# Minibinder mutants against a bacterial hydrogenase maturation protease

The target is a bacterial hydrogenase maturation protease.

Target sequence: MTLALKTLVVGLGNPILTDDGVGIHVVRALAVRCRRDDVTFAEASLGGLRLLDLIAGYERVVLVDAIQTRDGKPGDVHRLHPNDLRASLHSGSTHDLSLPGALALGRGMGMKLPDDEAITIIAIEVEDVLTFGEDCTPAVAAAIPRAVEAVLAELGMGRA

Starting binder sequence: SAREKMLNLFRRLYRVFKEHTKDNPAAKQIVADLKKAIDEREEAIKNGASDAEIEREKERFLSLLLQFEGDLELLDKFRAVAQQ

Predicted structure:
């Protein structure tokens, strides 16, 4: 009946490492606000193969993750595709940087993975990913609502 | 011949992994496991393995390659081979 794309929204990171949990916080907030049959929400820690297995078979994927770049300010929110990561964020640090290579390998080995254009990364600039803590730093916590709205816009659910 | 093409891809990825990691003792067991997986896949194809079995073997091979997923240069080399 519906022509909606089978969609997965994944919060990536470790929820007990301060800002490394920001993607998890965003997805948890989204899951409360969004109840669509075509959208599945998930949380995942790092794991390239596990991530490929999780996203295989979806038509659209939104990843929400922490990023550290040389020039980024904590709380900045970026909208990227996997192939943008190295060209757009060069000299930066992110655990997403392995994703383009892993995707290309998985596709080359016949995994049914979405095309680059169908994978969107909502990347939140962070400052502390090493301290134990369940709460983000103030600047990053303030970005959570903006990241939620960025994901909703990606799903076609943005505010008018 | 799709199975033969995939087996040849495994062999090319194996050679890339082996050469890239030749001075890294932590990779030595993975190199051996990749070689074993290639031999087992070749034998499974000869013996008429099901598509489900072949898919599971592919996933196991991929998991071995991605144990070094933090090595971005290695992943770029894999990407180049896989996109041919």
């Amino acid at each position: 009946m519906t022509l909606a794309l089978k969609t997965l929204v994944v919060g990536l990171g470790n929820p007990i490492l301060t800002d490394d949990g920001v993607g998890i916080h965003v997805v948890r907030a989204l899951a409360v606000r969004c109840r669509r049959d075509d959208v599945t929400f998930a949380e995942a820690s790092l794991g390239g193969l596990r991530l490929l297995d999780l996203i295989a078979g979806y038509e659209r994927v939104v990843l929400v993750d922490a990023i550290q770049t040389r020039d980024g300010k904590p709380g900045d929110v970026h909208r990227l595709h996997p192939n943008d990561l190295r060209a757009s964020l060069h000299s930066g640090s992110t655990h997403d940087l392995s994703l383009p290579g892993a995707l290309a390998l998985g596709r080359g080995m016949g995994m049914k993975l979405p095309d680059d254009e169908a994978i969107t990364i909502i990347a939140i600039e962070v400052e502390d990913v090493l301290t134990f803590g369940e709460d983000c730093t103030p600047a990053v916590a303030a970005a959570i609502p903006r990241a939620v709205e960025a994901v909703l816009a990606e799903l076609g659910m943005g505010r008018a | 011949s799709a199975r033969e093409k995939m087996l040849n891809l495994f062999r090319r990825l194996y050679r890339v992994f082996k050469e890239h990691t030749k001075d890294n003792p932590a990779a030595k067991q993975i190199v051996a496991d990749l070689k074993k997986a290639i031999d087992e896949r070749e034998e499974a194809i000869k013996n008429g393995a099901s598509d489900a079995e072949i898919e599971r073997e592919k996933e196991r091979f991929l998991s071995l390659l991605l144990q070094f997923e933090g090595d971005l240069e290695l992943l770029d080399k894999f990407r180049a081979v896989a996109q041919q």

Every structure and effect reported here comes from computational prediction, not from measurement.

1. The first mutant changes Ser63 to Leu and Leu72 to Gln in the starting binder. Ser63, on helix 3, rests against the target's Leu49, while Leu72, on helix 4, lies against the target's Arg86, Leu97 and Ser98. The mutant is predicted to bind more weakly, so the starting design remains the incumbent. It cannot be placed on the target with confidence, which leaves its contacts unknown. Extra bulk at position 63 or a polar amide at position 72 could be responsible, and the pair does not separate the two.

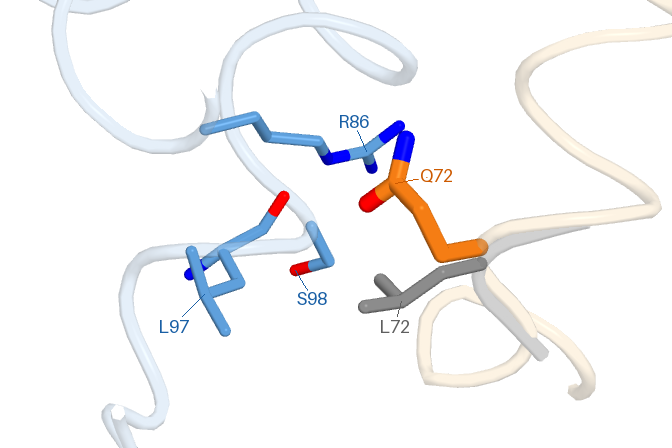
Leu72 to Gln, with the mutant laid onto the earlier design's pose, showing the old side chain in gray, the new one in orange and the target's Arg86, Leu97 and Ser98 in blue. Each close-up shows one of several predicted models, with close polar atoms joined by dashes; the text goes by what most predictions agree on, which may be fewer bonds.

2. The binder's Ser63, next to the target's Leu49, changes to Glu on its own. Predicted binding is worse, and the incumbent stays. No reliable bound arrangement emerges, but this time the loss belongs to position 63 alone. A long, charged side chain probably fits poorly against a hydrophobic leucine where a small serine is accommodated.

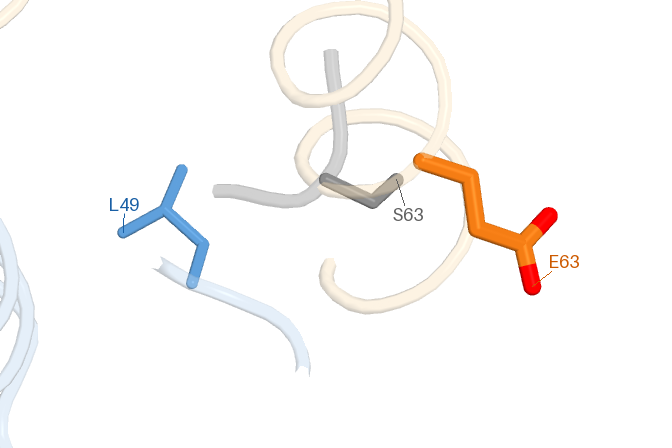
Ser63 to Glu, shown with the target's Leu49.

3. This mutant changes Phe78 to Leu on helix 4, where the aromatic ring touches the target's Leu105. It is predicted to bind more tightly and becomes the incumbent. Leu78 still meets Leu105, and the differences appear elsewhere: the binder's Leu13, Glu69 and Ala82 gain contact with the target's Met109, Ser98 and Gly108 respectively, while the binder's Leu66 leaves Leu105. A smaller hydrophobic side chain may let the surrounding helices settle more comfortably onto the target.

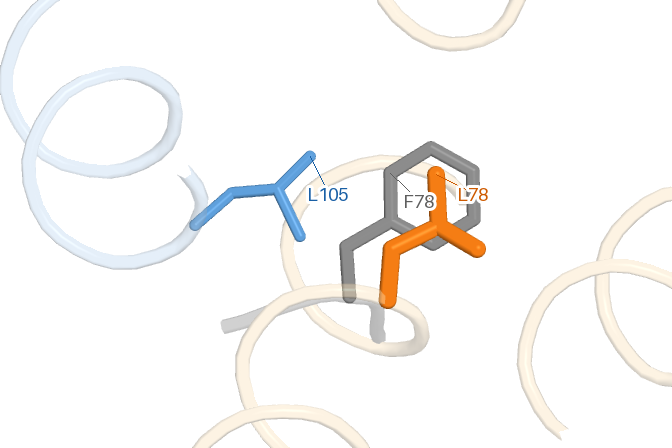
Phe78 to Leu, shown with the target's Leu105.

4. Ser63 to Ala is combined with Leu72 to Gly. In the incumbent, Ser63 only grazes the target's Leu49, and Leu72 sits against the target's Arg86, Leu97 and Ser98. The pair is predicted to bind far more weakly, and neither change is kept. The mutant's position on the target is too uncertain to give contacts. Glycine removes the whole leucine side chain and tends to destabilize helices, making it the likelier cause, although the alanine may contribute.

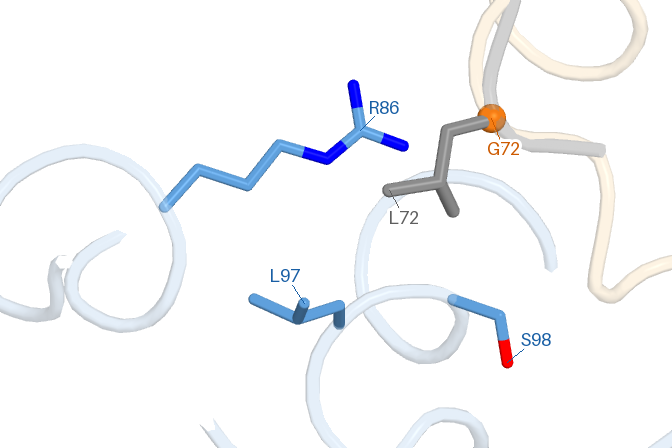
Leu72 to Gly, with the mutant laid onto the earlier design's pose beside the target's Arg86, Leu97 and Ser98.

5. On helix 4 of the binder, Arg79 changes to Val. The arginine lies against the target's Ala104. This mutant is predicted to bind much more tightly, and Val79 joins Leu78 in the incumbent. The valine keeps the contact with Ala104 and adds the target's Gly101 and Leu105. Glycine and alanine leave a shallow, nonpolar patch on the target helix, which plausibly suits a compact hydrophobic group better than a long, charged one. Removing the positive charge may also help, since Arg79 lies near the target's Arg86 in the starting design.

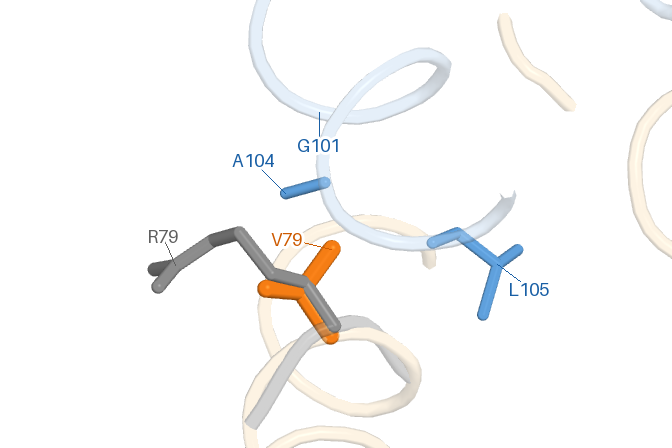
Arg79 to Val, shown with the target's Gly101, Ala104 and Leu105.

6. Two changes fall on helix 3, Phe61 to Met and Leu66 to Met. Phe61 brushes the target's Met109, and Leu66 nestles against the target's Gly48, Leu49 and Ala102. The mutant is predicted to bind worse and is set aside. Met61 makes fuller contact with Met109, but Met66 retains only Ala102, and the binder's Ser63 loses touch with Leu49. Branched leucine may fill the space around the target's Gly48 and Leu49 better than flexible methionine does, though neither change is tested alone.

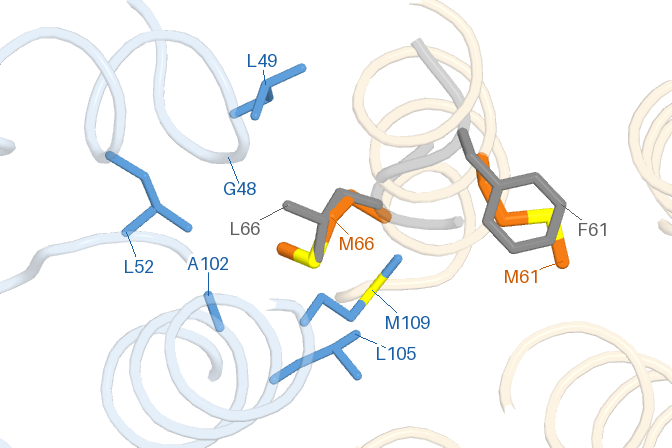
Leu66 to Met and Phe61 to Met, shown with the target's Gly48, Leu49, Leu52, Ala102, Leu105 and Met109.

7. Leu13 to Pro comes together with Leu72 to Gln. Leu13, on helix 1, touches the target's Met109, and Leu72 meets the target's Arg86, Leu97 and Ser98. Much weaker binding is predicted, so the incumbent is unchanged. There is no dependable model of this complex from which to read contacts. Proline lacks the backbone hydrogen-bond donor that a helix needs and could distort helix 1. Gln72 also appears in mutant 1, which raises suspicion of it, but in both cases a second change could explain the loss.

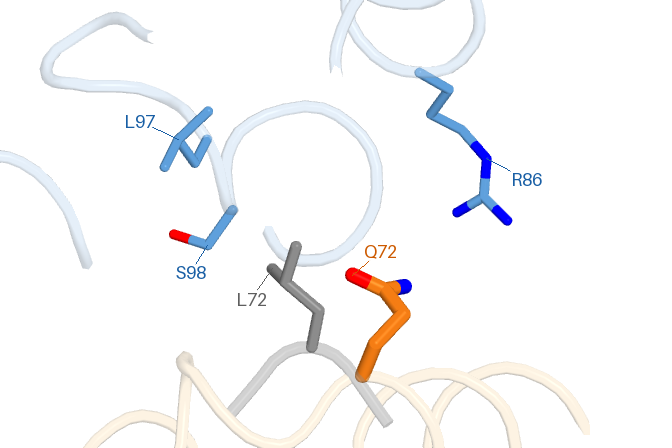
Leu72 to Gln, shown with the target's Arg86, Leu97 and Ser98.

8. Glu69 changes to Thr in the binder's loop between helices 3 and 4. The glutamate hydrogen-bonds to the backbone of the target's Gly48, and it both touches and hydrogen-bonds to the target's Ser98. The mutant is predicted to bind more weakly, and Glu69 is retained. Thr69 makes neither hydrogen bond and has only a glancing contact with Ser98. Threonine is also polar, but it appears too short to span the gap between the binder's loop and these partners.

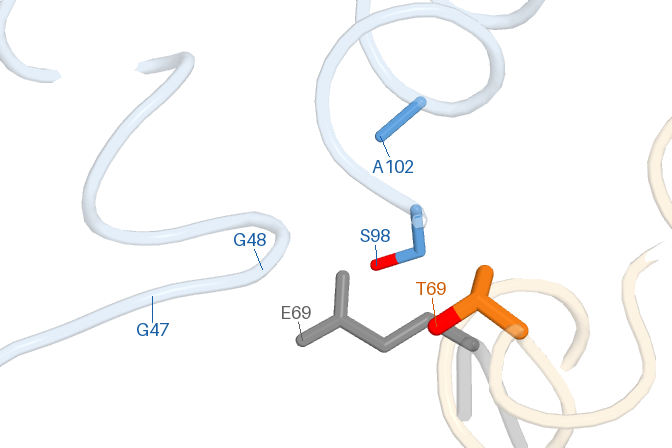
Glu69 to Thr, shown with the target's Gly47, Gly48, Ser98 and Ala102.

9. This mutant carries Phe10 to Trp on helix 1 and Ala82 to Asp on helix 4. Phe10 contacts the target's Met109, and Ala82 sits against the target's Gly108. It is predicted to bind far worse, and both changes are dropped. Each new residue keeps its predecessor's partner, while the binder's Phe61 gains Met109 and its Leu66 loses the target's Gly48. These modest shifts do not explain so large a loss. Holding a charged aspartate against a glycine, with no opposite charge to pair with, could be costly, but so could the bulk of tryptophan.

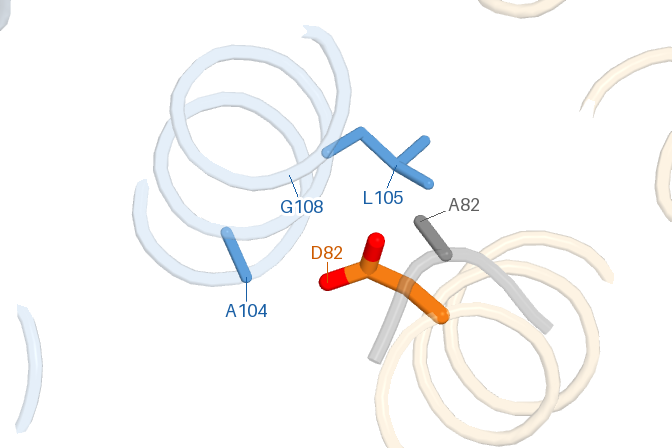
Ala82 to Asp, shown with the target's Ala104, Leu105 and Gly108.

10. Leu72 to Asp is paired with Leu78 to Phe, which restores the starting residue there. Leu72 rests on the target's Arg86, Leu97 and Ser98, and Leu78 on the target's Leu105. The prediction is for far weaker binding, so both leucines stay. The mutant finds no well-defined placement on the target. Returning to Phe78 presumably gives up the gain of mutant 3, and Asp72 probably adds a penalty by replacing nonpolar surface with charge. Any attraction between the aspartate and the target's Arg86 is not enough to rescue the pair.

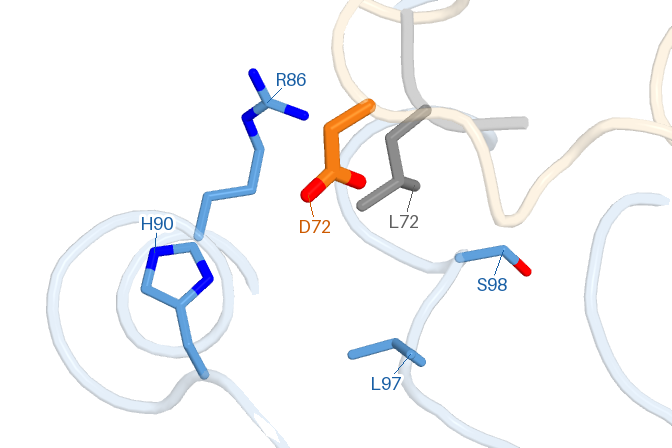
Leu72 to Asp, shown with the target's Arg86, His90, Leu97 and Ser98.

11. Leu72 to Phe is the only change, at the binder position facing the target's Arg86, Leu97 and Ser98. This mutant is predicted to bind worse than the incumbent and does not replace it. Phe72 holds on to Leu97 and Ser98 but loses Arg86. Farther away, the binder's Leu9 and Phe61 pick up the target's Met109, and the binder's Leu66 parts from the target's Leu49. Hydrophobicity alone seems insufficient at position 72, where a rigid ring may shift the way the binder sits.

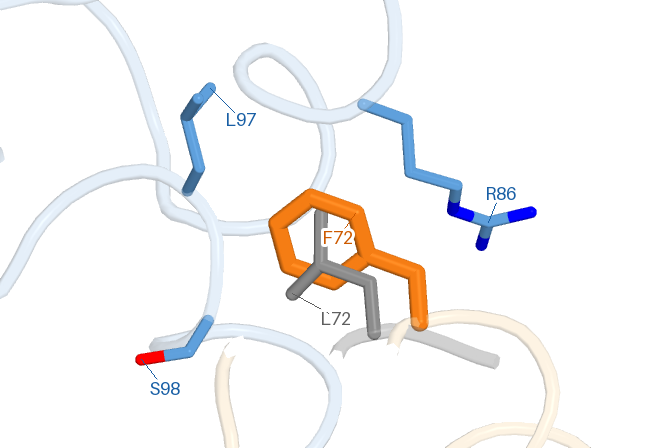
Leu72 to Phe, shown with the target's Arg86, Leu97 and Ser98.

12. Leu75 changes to Asn on helix 4, where the leucine covers the target's Ser98 and Gly101. Binding is predicted to be much weaker, and Leu75 is kept. Asn75 reaches only Gly101, and the binder's nearby Leu72 loses the target's Leu97. The shorter, polar side chain probably leaves this patch poorly filled and puts an amide where it has no good hydrogen-bond partner.

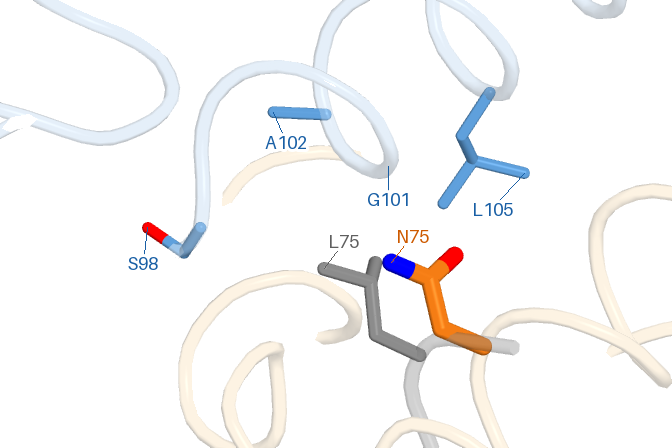
Leu75 to Asn, shown with the target's Ser98, Gly101, Ala102 and Leu105.

13. Phe10 to Gly removes a ring on helix 1 that touches the target's Met109. The mutant is predicted to bind about as well as the incumbent, which keeps its place and its Phe10. Gly10 has no lasting contact with the target, while the binder's Phe61 now lies against Met109. Other binder side chains also surround this methionine and may make up for the missing ring. A residue can therefore touch the target without being essential to predicted binding.

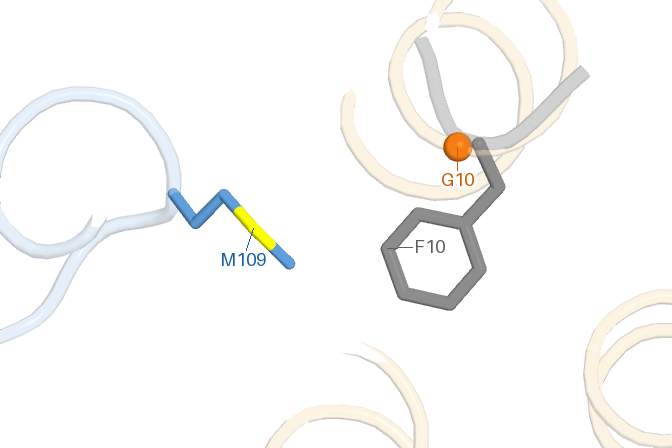
Phe10 to Gly, shown with the target's Met109.

14. Helix 3 receives Glu57 to Ile and Glu59 to Arg. Glu57 makes no consistent contact with the target, and Glu59 lies close to the target's Asp53, which is also negatively charged. The mutant is predicted to bind better, and both changes pass into the new incumbent. Arg59 forms a salt bridge with Asp53 and leans on the target's Leu49, while the binder's Phe61 gains the target's Met109. Ile57 stays off the interface. Turning repulsion into attraction at position 59 is the likely explanation, although an indirect contribution from Ile57 cannot be excluded.

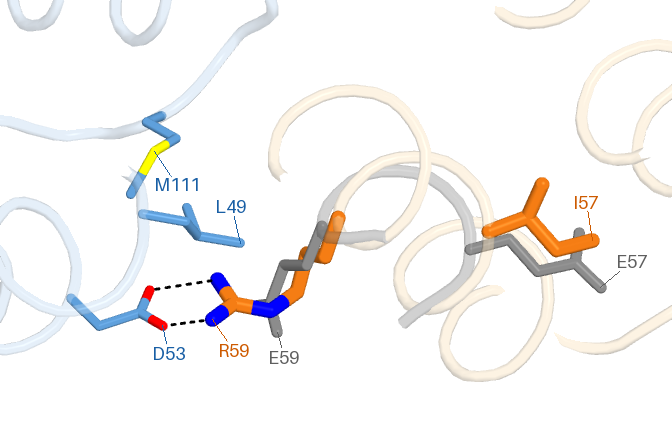
Glu59 to Arg and Glu57 to Ile, shown with the target's Leu49, Asp53 and Met111.

15. Asp33 changes to Glu on helix 2 of the binder, where the aspartate has no regular partner on the target. Predicted binding is essentially unchanged, and the incumbent keeps Asp33. Glu33 does not engage the target either. This is consistent with a swap that preserves the charge and only lengthens a side chain outside the interface.

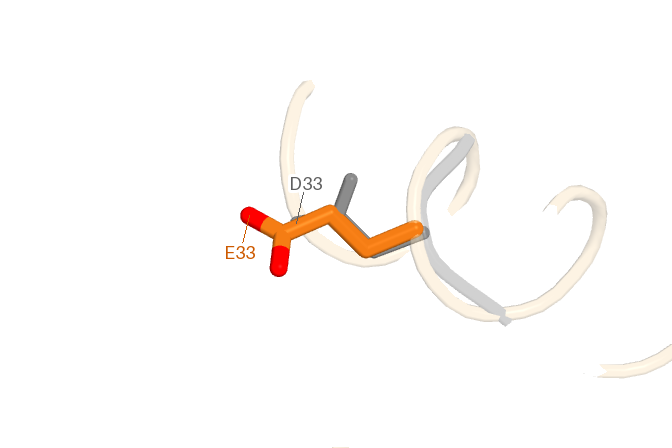
Asp33 to Glu, with no target residue near enough to be drawn.

The best design overall is mutant 14, which carries Glu57 to Ile, Glu59 to Arg, Phe78 to Leu and Arg79 to Val. It is predicted to bind far more tightly than the starting design, and its interface is modelled with confidence.

Final binder sequence: SAREKMLNLFRRLYRVFKEHTKDNPAAKQIVADLKKAIDEREEAIKNGASDAEIERIKRRFLSLLLQFEGDLELLDKLVAVAQQ

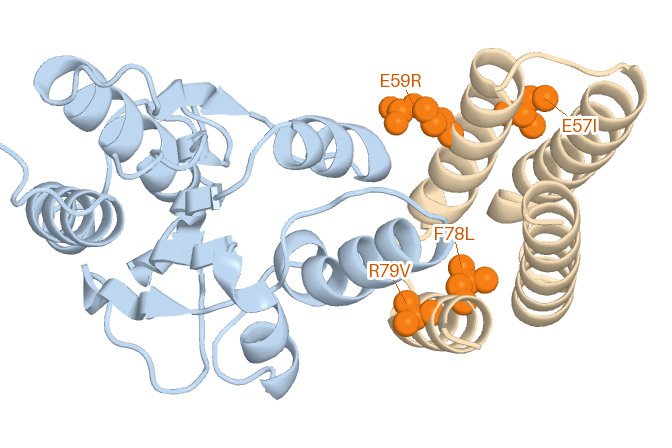
The whole final complex, with the target in pale blue, the binder in pale orange and the side chains that differ from the start as orange spheres.

The predictions favor a binder that lays closely fitting aliphatic side chains along the target's helical stretch from Leu97 to Met109. On the binder's helix 4, that means leucine at positions 72, 75 and 78 and a compact valine at 79. Single changes show the largest effects at 75 and 79, where leucine and valine do far better than asparagine and arginine respectively. Shape matters too, since phenylalanine does worse than leucine at both 72 and 78. A small, uncharged Ala82 appears to suit the target's Gly108, though that evidence comes from a paired change.

On the binder's helix 3, Leu62, Leu65 and Leu66 together cover the target's Leu49, Ala102 and Leu105, and serine is preferred to glutamate at position 63. The target's Met109 is enclosed by the binder's Met6, Phe10, Leu13, Lys58, Phe61 and Leu62, a group in which the ring of Phe10 appears dispensable.

Around this nonpolar center, the predictions favor a binder residue at 69 that is long enough to hydrogen-bond to the backbone of the target's Gly48, as glutamate is, and probably a positive charge at 59 facing the target's Asp53. The binder's Asp76 forms a salt bridge with the target's Arg86, and its Lys58 hydrogen-bonds to the backbone of the target's Met109, but neither is tested by a change. The predictions argue against polar or charged residues on the hydrophobic face of helix 4, aromatic rings at 72 and 78, and a short side chain at 69. Paired changes also suggest, less firmly, avoiding proline at 13, methionine at 66 and glycine at 72.